Q: The target is an Asp23/Gls24 family envelope stress response protein from Corynebacterium.

Target sequence: MAYTPVSREVAEGVRDAAINVDGVAALHGGRVGEIATYLPGTRIEGVKAISREGRNGFEVHFTFDVASGRRVQDVAQDVRSAVLDASEAEFVDVVAGDAQ

Starting binder: SDSRRNRTIVAFRVTFRGREYAFLAVFEEDPNDVDLIAMNPDASEEVFEEATRYFIEKYPFDAEGLKLRRLHPGDQ

In silico complex, binder last:
């Protein structure tokens, strides 16, 4: 499996695209912070580059904003679309890991 | 096809009789087809009922036409 490099600019762009979707309260780093992109001197929680069947994509975890009144699947689809638009990803898996 | 390459998952927990149970709701190609997966292999039918109630009440969505399939880790 080929390594898919994730630059700081790309990872930050994905984070920013996802967090600005209406219905996203925050990105979610997992129960113990295990979901992240690791960069020199920092890490981006809730964003993880993944590969599946030779295709490169992202796994994005977020905290769902219940007060938004939106359906969680619609928010997730908007997150997917935003991340696809902000990157060259071939697919995006979206996880609502918490709700507030 | 392309929708099957993109996954949407809701991860949540419920407390039932003082014990916490973790679940994943995995949305299939049709957004009304949802696999509800208990991450605790000993989750009873009663726990699944509670998890279903919590999921539908906590996450606003159109429940009309919703099809839930209940799964345990051992069912794989």
């Amino acid at each position: 499996m080929a390594y898919t490099p994730v630059s700081r600019e790309v990872a930050e762009g994905v984070r920013d695209a996802a967090i600005n979707v209406d219905g996203v309260a925050a990105l979610h780093g997992g129960r113990v912070g295990e979901i992240a992109t690791y960069l020199p001197g920092t890490r981006i929680e809730g964003v993880k580059a993944i590969s599946r069947e030779g295709r490169n994509g992202f796994e994005v975890h977020f905290t769902f904003d219940v007060a938004s009144g939106r359906r969680v699947q619609d928010v997730a689809q908007d997150v997917r679309s935003a991340v696809l638009d902000a990157s060259e990803a071939e697919f995006v898996d979206v996880v609502a890991g918490d709700a507030q | 096809s392309d929708s099957r390459r993109n996954r949407t998952i809701v991860a949540f927990r419920v407390t039932f009789r003082g014990r916490e149970y973790a679940f994943l709701a995995v949305f299939e190609e049709d957004p009304n087809d949802v696999d509800l997966i208990a991450m605790n292999p000993d989750a009873s039918e009663e726990v699944f009922e509670e998890a279903t109630r919590y999921f539908i009440e906590k996450y606003p969505f159109d429940a009309e036409g919703l099809k839930l399939r209940r799964l345990h880790p051992g069912d794989q």

A: All structures and binding effects discussed here are computed, not measured.

Q: What happens on changing the binder's arginine 7 to tryptophan?

A: Predicted binding is improved, and this variant becomes the template, the design that further changes build on. Both residues at this loop position rest against target Asp93 and make the same backbone hydrogen bonds to target Arg80, Asp93 and Val94, so the contacts don't explain the gain.

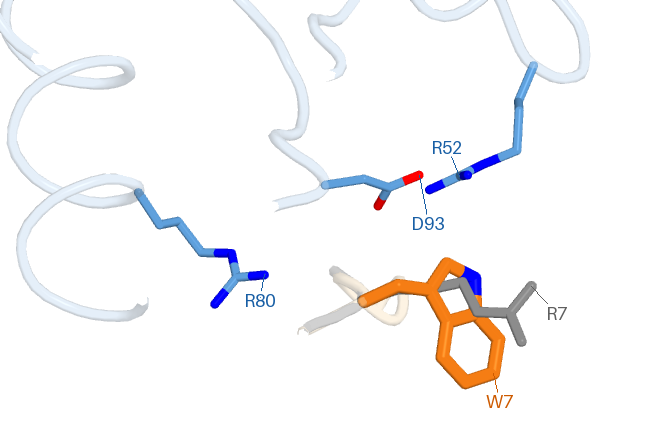
Arginine 7 (old side chain, gray) to tryptophan (new, orange), with target Arg52, Arg80 and Asp93 in blue. In every panel, a dashed line is a polar contact in that particular model; a bond that most other predictions lack is treated as absent in the text.

Q: And proline 31 to tyrosine?

A: The calculation disfavors it. The loop proline only grazes target Gln73, whereas tyrosine lies against it and hydrogen-bonds to target Gln77. Losing proline's rigidity may cost more than these contacts return.

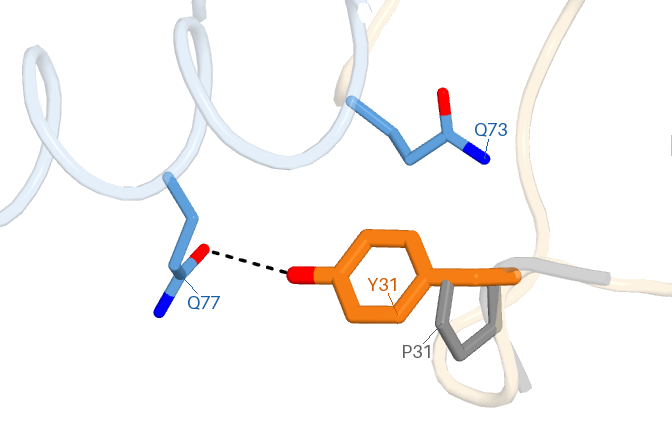
Proline 31 to tyrosine, with target Gln73 and Gln77.

Q: What about proline 31 to alanine, asparagine 32 to phenylalanine and lysine 58 to arginine together?

A: The modelled interface deteriorates. Loop positions 31 and 32 lose their light contacts with target Gln73 and Arg71. In the binder's helix, Arg58 stays against target Ala99 and adds a hydrogen bond to its backbone. No single change can be blamed.

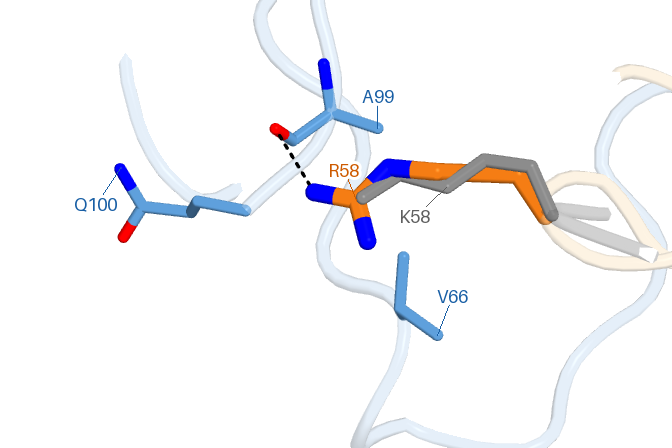
Lysine 58 to arginine, with target Val66, Ala99 and Gln100.

Q: Threonine 8 to serine?

A: Predicted binding is greatly reduced. Serine keeps the hydrogen bond to target Arg80, but binder Asn6 loses its bond to target Val92, and binder Phe27 leaves target Val72. Threonine's branched side chain suits strands and may hold the binder's first strand in shape.

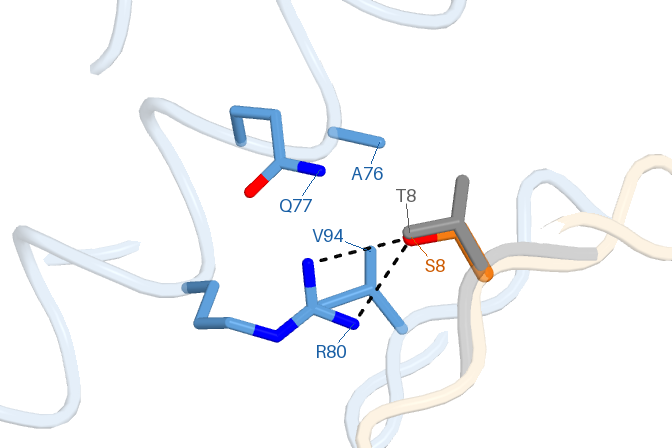
Threonine 8 to serine, with target Ala76, Gln77, Arg80 and Val94.

Q: How does arginine 5 to leucine fare?

A: It is favored by the calculation and joins the template. Arginine offers a backbone hydrogen bond to target Arg52, while leucine nestles against target Arg52, Arg55 and Phe91. A nonpolar side chain in this loop probably suits the aromatic ring and the arginines' hydrocarbon stems, without repelling their charges.

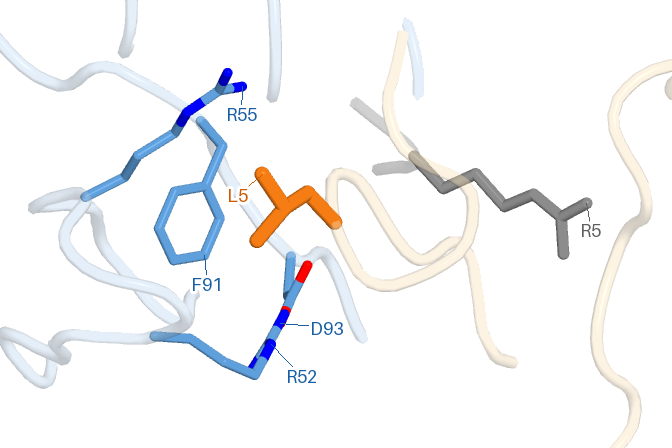
Arginine 5 to leucine, with target Arg52, Arg55, Phe91 and Asp93.

Q: What of asparagine 6 to methionine, tryptophan 7 to isoleucine and phenylalanine 27 to asparagine?

A: The modelled interface deteriorates sharply, and the binder cannot be placed reliably. In the template, Asn6 hydrogen-bonds to the backbone of target Val92, Trp7 touches target Asp93, and Phe27, on the second strand, covers target Val72 and Gln73. Any of these could matter.

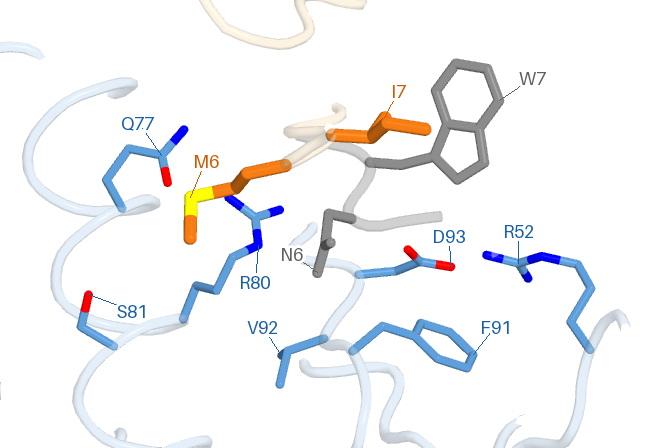
Asparagine 6 to methionine and tryptophan 7 to isoleucine, laid onto the earlier pose, with target Arg80, Phe91, Val92 and Asp93.

Q: Phenylalanine 48 to lysine?

A: This is strongly disfavored by the calculation, leaving no dependable pose. Phe48 sits in the binder's helix without lasting target contact, so the interface offers no explanation.

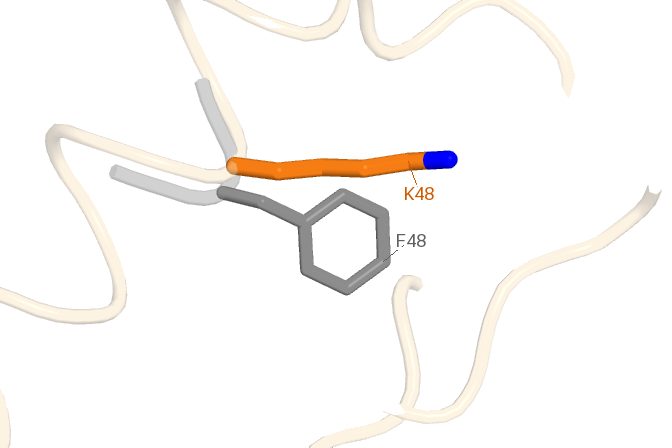
Phenylalanine 48 to lysine, laid onto the earlier pose, with no target residue close enough to draw.

Q: And arginine 13 to alanine?

A: Predicted binding is much reduced. Arg13, on the binder's first strand, leans on target Arg31 despite their like charges. With alanine, the binder docks differently and this position merely brushes target Arg80. A longer side chain may help fix the orientation.

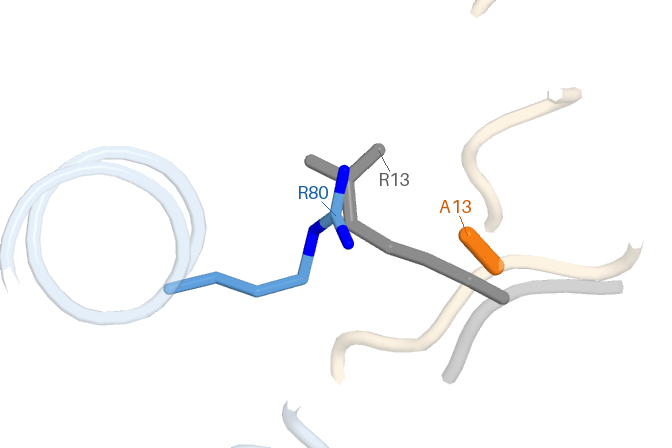
Arginine 13 to alanine, with the old binder laid onto the new pose beside target Arg80.

Q: What does threonine 8 to lysine do?

A: The calculation heavily disfavors it and finds no convincing placement. Threonine hydrogen-bonds to target Arg80, and lysine would plausibly bring a repelling charge to that spot while giving up threonine's compact shape.

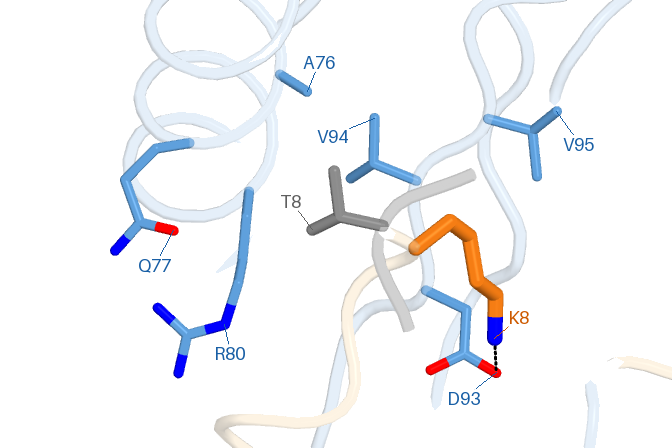
Threonine 8 to lysine, with target Ala76, Gln77, Arg80 and Val94.

Q: How about leucine 5 to proline, alanine 11 to glycine and glutamate 20 to histidine?

A: Predicted binding is sharply reduced, and the pose is uncertain. The template has Leu5 against the target's Phe91 patch, Ala11 paired backbone to backbone with target Ala96, and Glu20 just reaching target Arg31. Proline and glycine often disturb strand pairing, but their effects aren't isolated here.

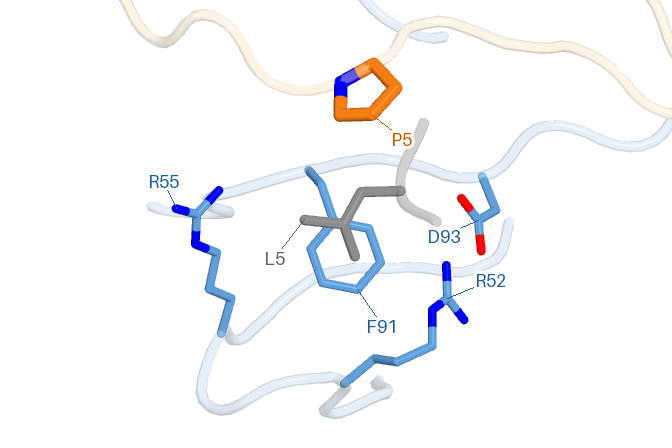
Leucine 5 to proline, laid onto the earlier pose, with target Arg52, Arg55, Phe91 and Asp93.

Q: Threonine 8 to tryptophan?

A: The modelled interface deteriorates severely, with no trustworthy pose. The bulky ring probably fits poorly where threonine meets target Arg80. Together with serine and lysine, this suggests a need for threonine's particular size and branching.

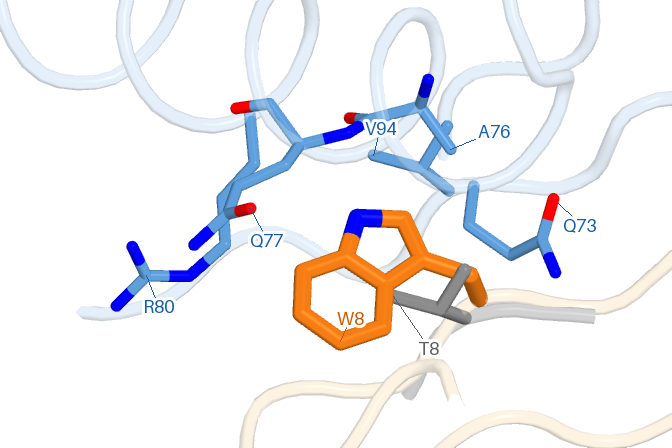
Threonine 8 to tryptophan, with target Gln73, Ala76, Gln77, Arg80 and Val94.

Q: What about tryptophan 7 to arginine, phenylalanine 48 to lysine and proline 60 to isoleucine?

A: The modelled interface improves, and all three changes enter the template. The restored Arg7 keeps its backbone bonds and now forms a salt bridge with target Asp93, though it lies near the like-charged target Arg52. Lys48 has no lasting target contact, while Ile60, unlike the template's proline, skims target Arg71, Val72 and Gln73. Binder Pro31 and Asn32 also gain hydrogen bonds to target Gln73 and Arg71, respectively.

Credit can't be assigned to one change. Lys48 alone is strongly disfavored and Arg7 loses to tryptophan in the first variant, so context appears to matter.

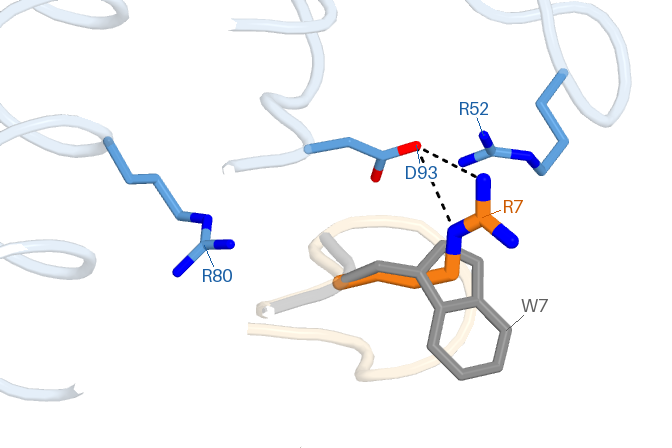
Tryptophan 7 to arginine, with target Arg52, Arg80 and Asp93.

Q: And lysine 58 to phenylalanine?

A: It is strongly disfavored by the calculation. Lysine lies along target Val66 and Ala99, whereas phenylalanine gives up both and scarcely reaches target Phe64. A flexible chain seems to fit this surface better than a rigid ring.

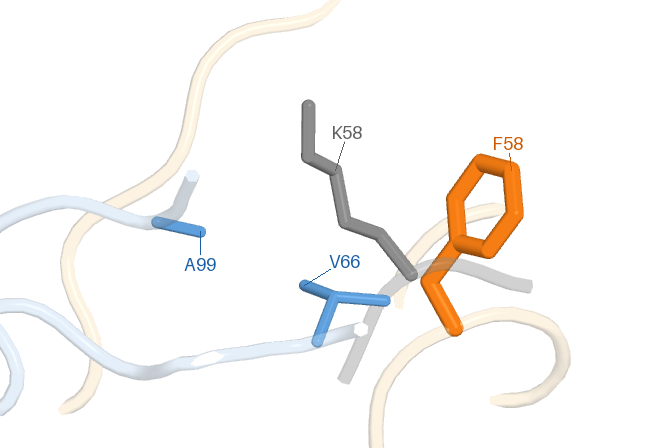
Lysine 58 to phenylalanine, with target Val66 and Ala99.

Q: Asparagine 6 to isoleucine?

A: Predicted binding is reduced. Asparagine sits against target Arg80 and Phe91 and hydrogen-bonds to the backbone of target Val92. Isoleucine's side chain cannot make that bond and only grazes Arg80. Binder Leu5 and Arg7 lose contacts too, suggesting that the amide anchors this loop.

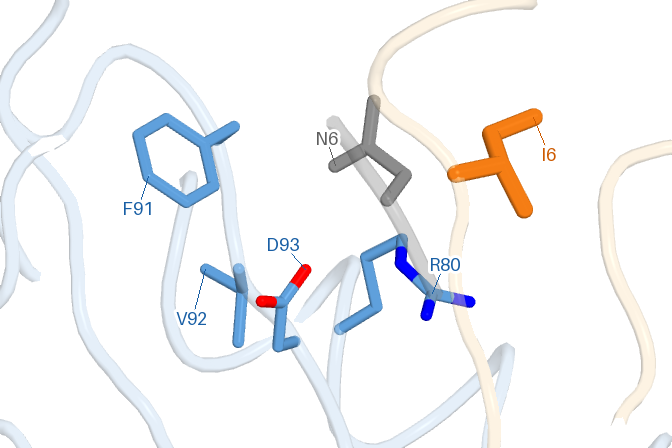
Asparagine 6 to isoleucine, with target Arg80, Phe91, Val92 and Asp93.

Q: How does arginine 13 to methionine compare?

A: Predicted binding is essentially unchanged, so the template keeps arginine. Methionine removes the like-charge pairing with target Arg31 but also most of the contact, and these effects may cancel. Given the alanine result, length seems more important here than charge.

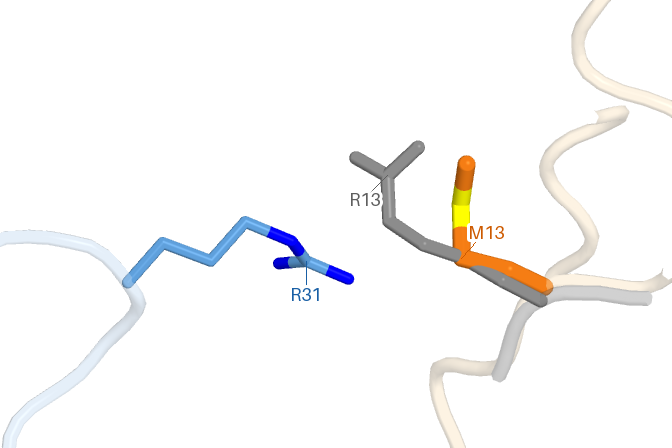
Arginine 13 to methionine, with target Arg31.

Q: What of leucine 5 to glutamate, asparagine 6 to arginine and arginine 13 to tyrosine?

A: The calculation disfavors the combination. Tyr13 rests on target Arg31 and hydrogen-bonds to it, but Glu5 abandons leucine's packing and Arg6 loses the bond to target Val92, although both make backbone bonds to target Arg80. The loop's losses may outweigh any gain, though the changes aren't separated.

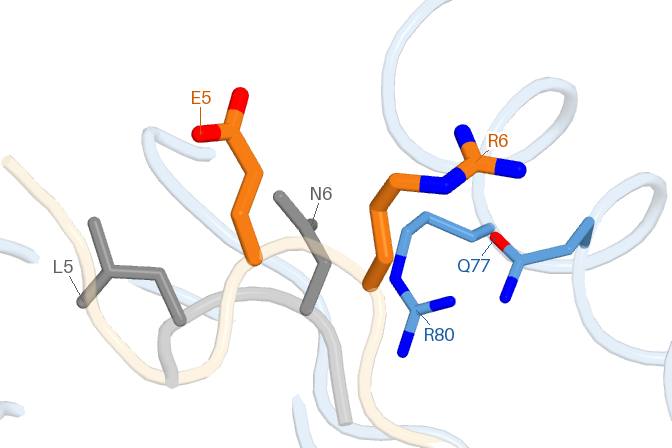
Leucine 5 to glutamate and asparagine 6 to arginine, with the old binder laid onto the new pose beside target Gln77 and Arg80.

Q: And isoleucine 9 to methionine?

A: Predicted binding stays about the same, and isoleucine remains. Both residues pair with the backbone of target Val94 and Ala96. Methionine adds contact with target Val95 to no clear benefit, suggesting that this strand position works mainly through its backbone.

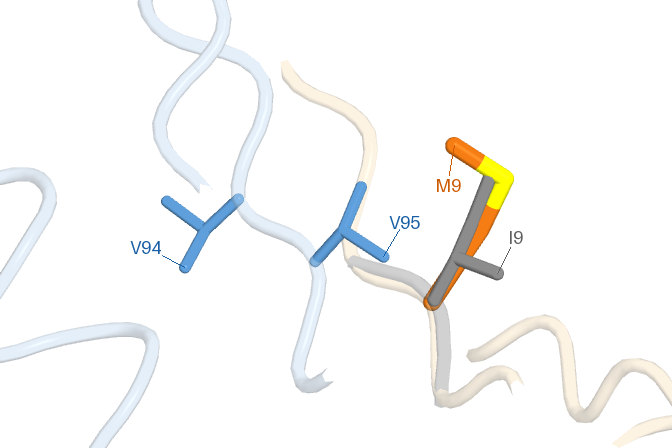
Isoleucine 9 to methionine, with target Val94 and Val95.

Q: Which design comes out best overall?

A: The template carrying arginine 5 to leucine, phenylalanine 48 to lysine and proline 60 to isoleucine, with position 7 back at arginine. Its predicted binding is greatly improved over the start, and its interface is modelled with confidence.

Final binder: SDSRLNRTIVAFRVTFRGREYAFLAVFEEDPNDVDLIAMNPDASEEVKEEATRYFIEKYIFDAEGLKLRRLHPGDQ

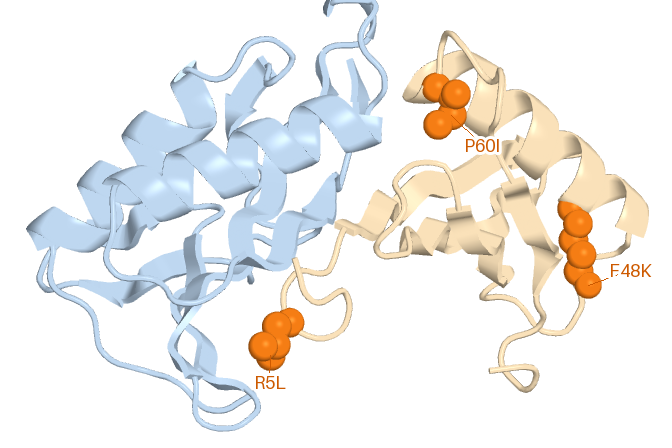
The final complex, with the target pale blue, the binder pale orange and side chains that differ from the start as orange spheres.

Q: What does this target want from a binder?

A: The predictions favor backbone pairing of binder positions 7, 9 and 11 with target Val94 and Ala96. Alongside it, they favor nonpolar leucine at 5 against target Phe91 and the nearby arginines, asparagine at 6 to bond with target Val92, threonine at 8 beside target Arg80, and a long side chain at 13. In a second patch, binder Val10, Phe27 and Tyr59 surround target Val72 with nonpolar and aromatic surface, while flexible Lys58 reaches target Val66 and Ala99.

They disfavor serine, lysine or tryptophan at 8, isoleucine at 6, alanine at 13, tyrosine at 31 and phenylalanine at 58. Among these variants, lysine at 48 is tolerated only alongside the accompanying changes at 7 and 60.